# Designing a minibinder against the Pasteurellaceae ferrichrome receptor protein

Target sequence: MGEFDFGNIRVGGGARYLGSWYAYTNNYAKSYKIPHAVVYDAFIAYDTKISGKKVSFQLNGKNLTDKTYFPSTSGNATNTLIPVALGYGREFIFNTKVEF

Starting binder: DLVDSLEVQIRIREYGDYTTVSVRIRANSKKLKTVPVRIVIFDKDGNVVEIKNEIIPNGKWYTFDIKADQRPVVVVEN

Backbone model:
Amino acid sequence: MGEFDFGNIRVGGGARYLGSWYAYTNNYAKSYKIPHAVVYDAFIAYDTKISGKKVSFQLNGKNLTDKTYFPSTSGNATNTLIPVALGYGREFIFNTKVEF
Amino acid sequence: DLVDSLEVQIRIREYGDYTTVSVRIRANSKKLKTVPVRIVIFDKDGNVVEIKNEIIPNGKWYTFDIKADQRPVVVVEN
């Protein structure tokens, strides 16, 4: 993830690559290729002082394109069924920190 | 109790018809076990539709759902 600083403002972003993989039934009679996915993240932060105390504000966005992806299996496979986990969609995280 | 720092985190996950909100307070203190918070839920027009008064364990996520067009505001209480 790259970062640029503009005085009290910090911004950054990056991409996460999740490679393709194969999911197999328990008896290995069938397999399913899970395609690769790229997800993009970014943040913006603002740092200031209020009454002599450091205060920071940050907004993080994860999976900004709301990409559907499957990072792993989600349970035990059977000879006919392979449960797969769904990756999280777009998230926002607001963060405020005060140092006393 | 005295703390060195206080961090408030609000995580928003959108699921079409509803939004999941998670709140975590991290107070840098060995003695502070819980944090009282007030969570105010607003509709798209800015009207208050719900007030949650909660006591959240320090460092633990507290999670609830709201409608997709609603917004939370979190206030840490003394």

Every structure and binding outcome here comes from computation, not from experimental measurement.

## 1. E7D + Q9M + R13L

The binder's Glu7 hydrogen-bonds to target Asn95 and touches Lys97, Gln9 grazes target Phe94 and Asn95, and Arg13 lies against target Tyr88 while forming a salt bridge with Glu91. What happens when all three change?

Result: Predicted affinity decreases, and the starting design remains the incumbent, the best so far. Asp7 keeps the hydrogen bond and Met9 meets target Ile93 and Asn95. Uncharged Leu13 cannot form the salt bridge, a plausible but unisolated cause.

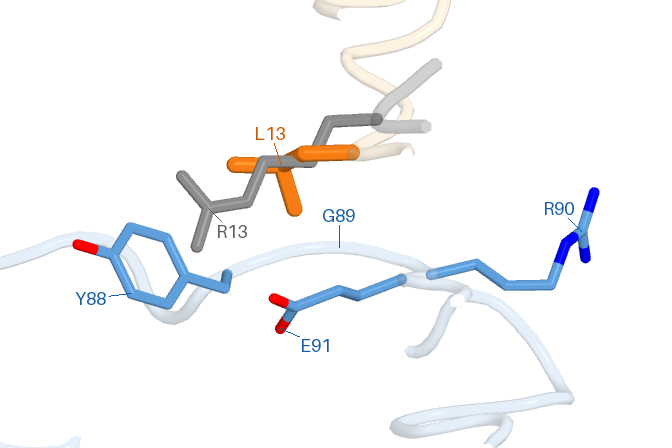
R13L near target Tyr88 and Glu91, with the old side chain gray, the new one orange and target residues blue. The close-ups each come from a single predicted structure, whose polar contacts are dashed; the text counts only contacts that most of the models share.

## 2. S5G

Ser5, in the binder's first strand, rests against target Glu99. Does so small a side chain matter?

Result: The predicted effect is negative. Gly5 only skims target residues 98 to 100. Glycine's flexibility may also loosen the strand.

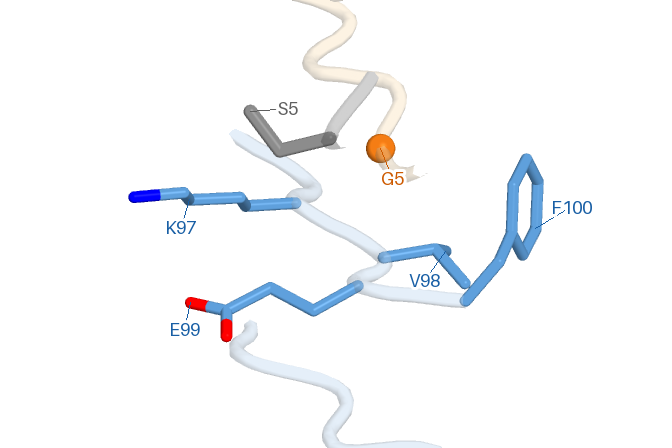
S5G beside target Val98, Glu99 and Phe100.

## 3. W61Y

The binder's Trp61 sits in a loop, without lasting target contact. What does a smaller aromatic ring do there?

Result: Predicted binding is improved, and this variant becomes the incumbent. Tyr61 also stays clear of the target, so the effect is presumably indirect. Binder Gln9 takes over from Glu7 in hydrogen-bonding to target Asn95 and also meets Ile93.

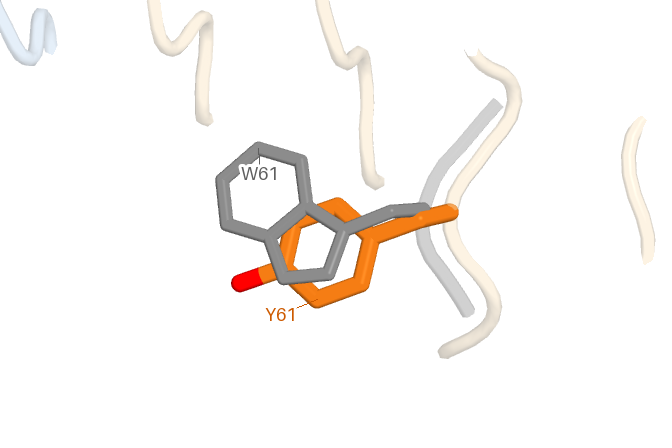
W61Y, with no target residue near enough to draw.

## 4. D4V + L6E + V8L

The binder's Asp4, Leu6 and Val8 make backbone hydrogen bonds with target Phe100, Val98 and Thr96, respectively. How much do their side chains count?

Result: Predicted binding is essentially unchanged, so the incumbent stays. The backbone bonds survive, probably explaining the tolerance. Val4 and Glu6 touch target Phe100, while binder Arg11 loses a salt bridge to target Glu91.

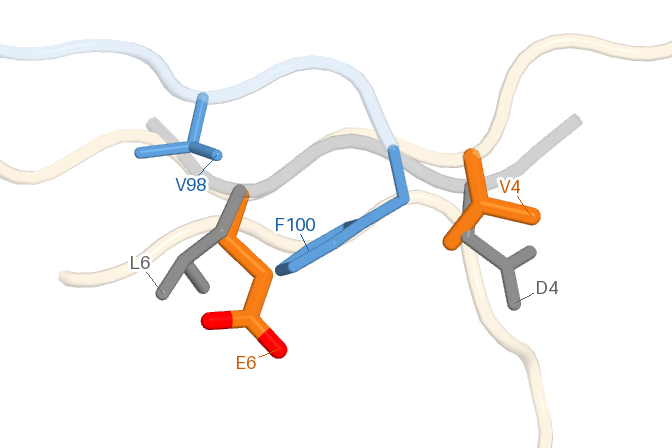
L6E and D4V beside target Val98 and Phe100.

## 5. D4N + E7H + R11Q

Binder Asp4 pairs with target Phe100, and Glu7 touches target Lys97. Arg11 contacts target Ile93 and bridges to Glu91, near the like-charged Lys62. What if all three become neutral?

Result: Predicted affinity decreases sharply. The variant cannot be placed reliably on the target, so no contacts are available to explain the loss.

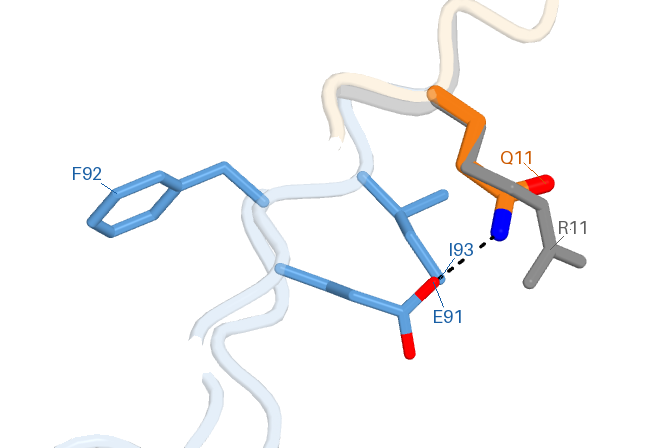
R11Q near target Glu91, Phe92 and Ile93.

## 6. D1S + V75T

Neither Asp1, at the binder's tip, nor Val75, in its sixth strand, consistently reaches the target. What do two small hydroxyl side chains do?

Result: The predicted effect is positive, and both substitutions join the incumbent. Ser1 just brushes target Phe100, Thr75 remains apart, and binder Arg11 moves away from target Lys62 and Glu91. These shifts offer no clear explanation.

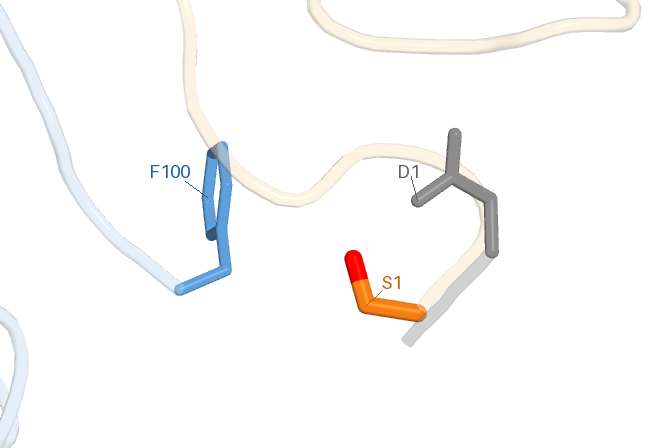
D1S near target Phe100, with the old binder overlaid on the new pose.

## 7. E7I + R11A + R13Q

Binder Glu7 touches target Lys97, Arg11 touches target Ile93, and Arg13 engages target Tyr88 and Glu91. How does the strand fare without these charges?

Result: Predicted binding is greatly reduced. Ile7 and Ala11 keep their neighbours, but Gln13 loses Tyr88 and the salt bridge. Binder Gln9 also loses its hydrogen bond, and Glu14 stops resting against target Arg90. Arg13's removal is again a suspect.

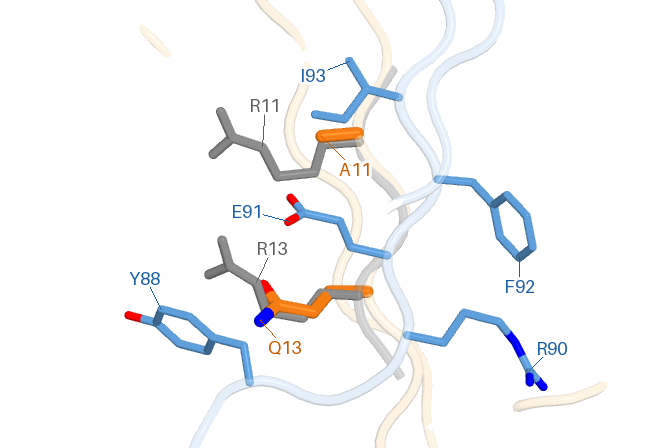
R13Q and R11A facing target Tyr88, Glu91 and Ile93.

## 8. I10T

Binder Ile10 bonds through its backbone to target Phe94. What follows from making it polar?

Result: The substitution is predicted to be harmless, without displacing the incumbent. Thr10 keeps the bond and, being beta-branched like isoleucine, probably suits the strand similarly.

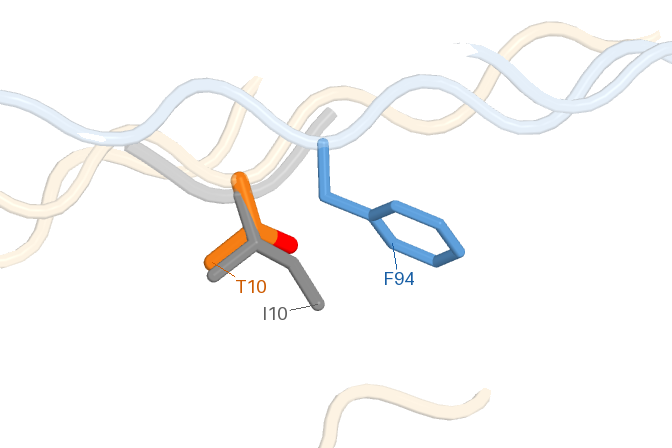
I10T beside target Phe94.

## 9. I10T + T19S + R71I

Binder Ile10 still pairs with target Phe94, while Thr19 in the second strand and Arg71 in the sixth have no regular target partner. What does this combination do?

Result: Predicted affinity increases, and all three substitutions carry forward. Thr10 keeps the backbone bond, and Ser19 and Ile71 stay off the interface. Since I10T alone was neutral, the gain likely involves one or both of the others, though the contacts do not show how.

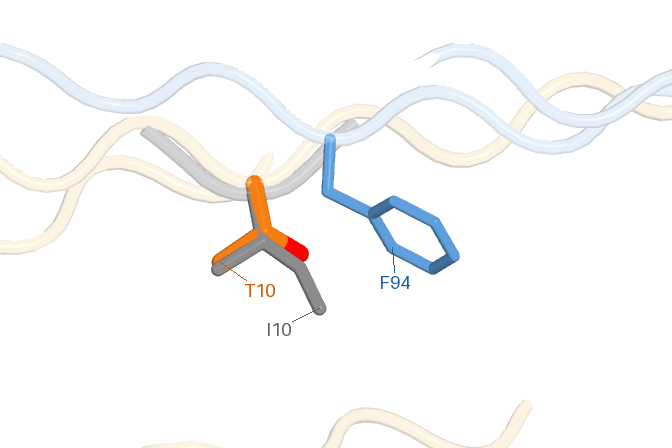
I10T next to target Phe94.

## 10. R13D + E14K

Binder Arg13 forms a salt bridge with target Glu91. Glu14 forms one with target Arg90 and bonds to its backbone, but lies near the like-charged Asp66. What if both charges are reversed?

Result: The pair is predicted to be harmful. Lys14 gains a salt bridge to target Asp66 and a backbone bond to Gly89. However, Asp13 now faces Glu91 and Lys14 faces Arg90, and these repulsions probably outweigh the gains.

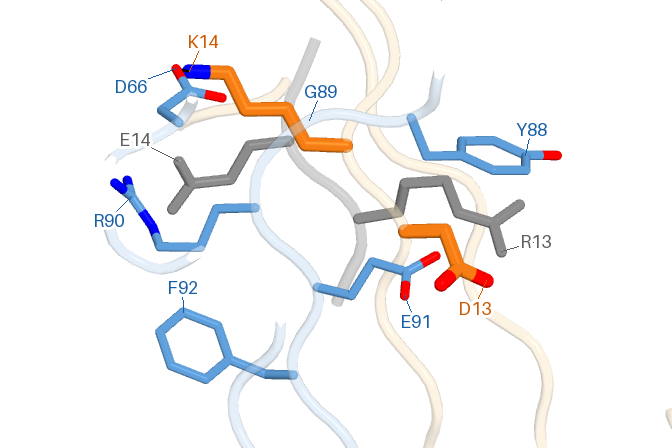
E14K and R13D among target Asp66, Arg90 and Glu91.

## 11. T10M

Binder Thr10 holds target Phe94 through the backbone. What does a longer, hydrophobic side chain change?

Result: Predicted binding stays about level, and threonine is retained. Met10 and binder Ile12 both settle against Phe94, but this extra contact apparently adds little.

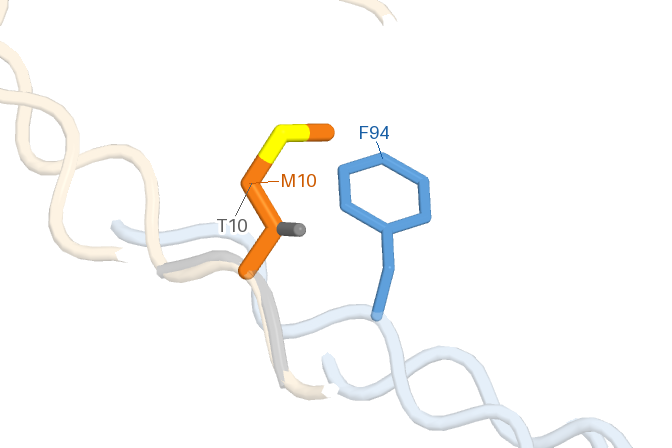
T10M alongside target Phe94.

## 12. Q9M

Binder Gln9 lies across target Ile93 and Asn95, hydrogen-bonding to the latter. Does its amide matter?

Result: The predicted effect is neutral, and glutamine stays. Met9 touches both residues without the hydrogen bond, suggesting that covering this surface is enough.

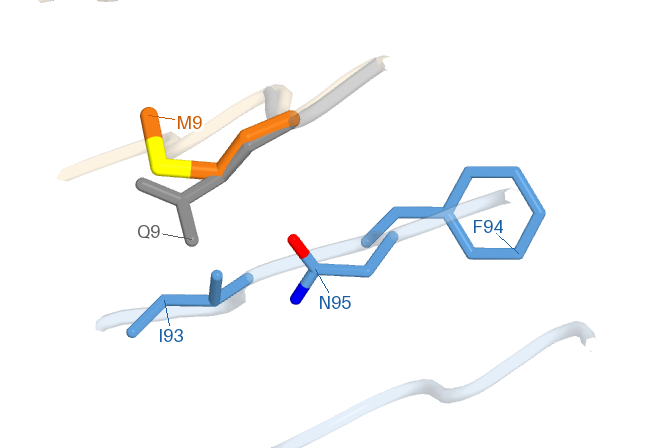
Q9M near target Ile93 and Asn95.

## 13. E7D + V8I

Binder Glu7 now only skims target Asn95, Thr96 and Lys97, while Val8 pairs with Thr96. How do two conservative substitutions fare?

Result: Predicted affinity hardly moves, and neither is adopted. Asp7 hydrogen-bonds to Asn95 and touches Lys97, and Ile8 keeps the backbone pairing. The added contacts seem to count for little.

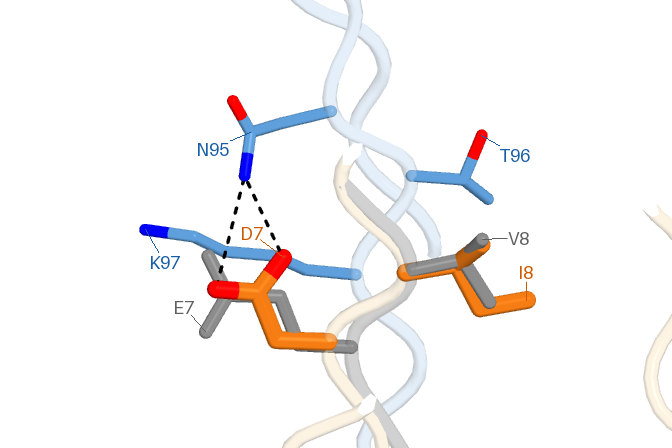
E7D and V8I opposite target Asn95, Thr96 and Lys97.

## 14. E7M + R13E + E14K

Binder Glu7 has only glancing contacts, while Arg13 and Glu14 bridge to target Glu91 and Arg90. What does methionine plus a charge swap produce?

Result: The predicted effect is strongly negative. Met7 touches target Lys97, Glu13 confronts the like-charged Glu91, and Lys14 all but leaves Arg90. Binder Arg11 picks up Glu91, but that apparently cannot replace the lost pairs.

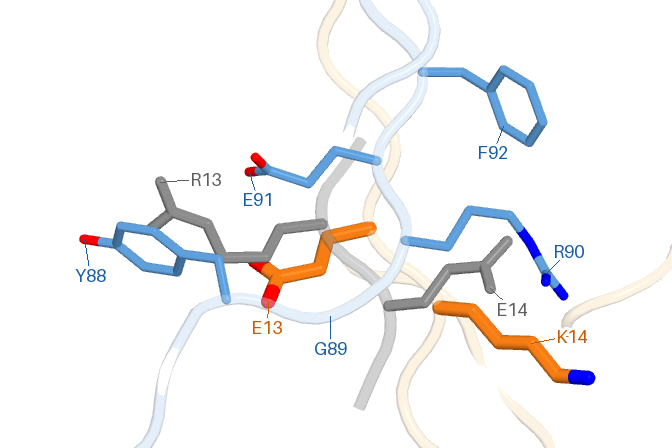
R13E and E14K near target Arg90 and Glu91.

## 15. E7M

Binder Glu7 lightly contacts target residues 95 to 97. What does methionine do alone?

Result: Predicted binding is much the same, and the incumbent stands. Met7 rests on target Asn95. This points to positions 13 and 14 as the source of the previous variant's loss.

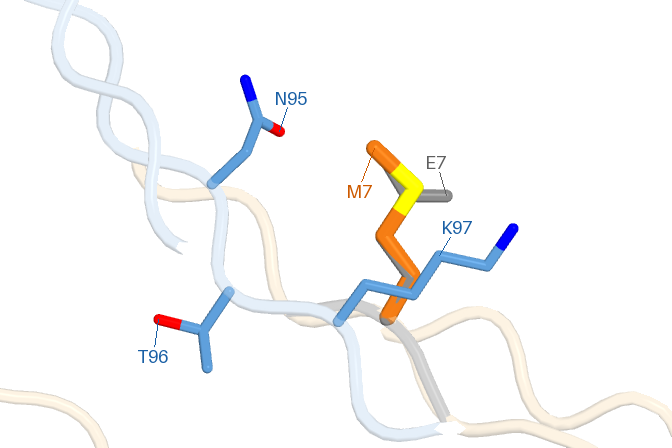
E7M beside target Asn95, Thr96 and Lys97.

## 16. R13K + E14L

Binder Arg13 engages target Tyr88 and Glu91, and Glu14 holds target Arg90 by side chain and backbone. What if one keeps its charge and the other turns hydrophobic?

Result: Predicted affinity decreases steeply. Lys13 preserves arginine's contacts, but Leu14 abandons Arg90 for target Phe92, and binder Gln9 loses target Asn95. Losing the hold on Arg90 is the likeliest cause, though neither substitution is tested alone.

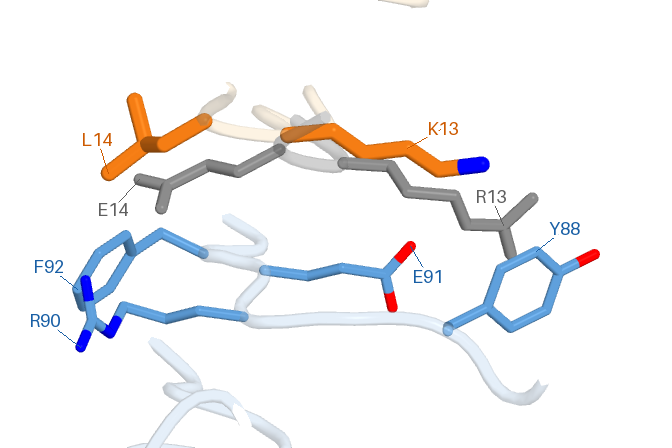
R13K and E14L near target Arg90, Glu91 and Phe92.

## What this target wants from a binder

The best design is variant 9, carrying D1S + I10T + T19S + W61Y + R71I + V75T. Its predicted binding is greatly improved over the start, and its interface is modelled with confidence.

Final binder: SLVDSLEVQTRIREYGDYSTVSVRIRANSKKLKTVPVRIVIFDKDGNVVEIKNEIIPNGKYYTFDIKADQIPVVTVEN

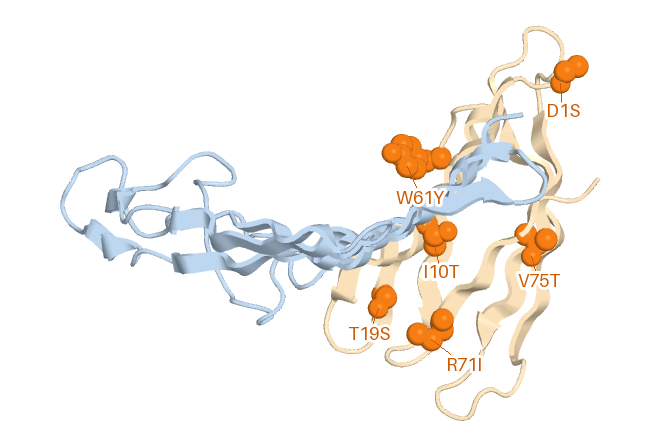
The final complex, with the target pale blue, the binder pale orange and the changed side chains as orange spheres.

The predictions favor an antiparallel strand pairing, with binder positions 4, 6, 8, 10, 12 and 14 making backbone hydrogen bonds to target Phe100, Val98, Thr96, Phe94, Phe92 and Arg90. Positions 4, 6, 8 and 10 tolerate several side chains, and extra hydrophobic contact there brings no predicted gain. Binder positions 7 and 9 accept polar residues or methionine.

Charge appears to matter most at the strand's end. The predictions favor arginine at binder position 13, against target Tyr88 and Glu91, and glutamate at 14, against target Arg90. Every variant altering either fares worse, though each carries several substitutions. Binder Arg11, against target Ile93, is also best retained on similarly mixed evidence.

The predictions argue against reversing or removing these charges, and against glycine at binder position 5. With the strand intact, they favor exploring positions outside the main interface, since every improved variant includes such substitutions.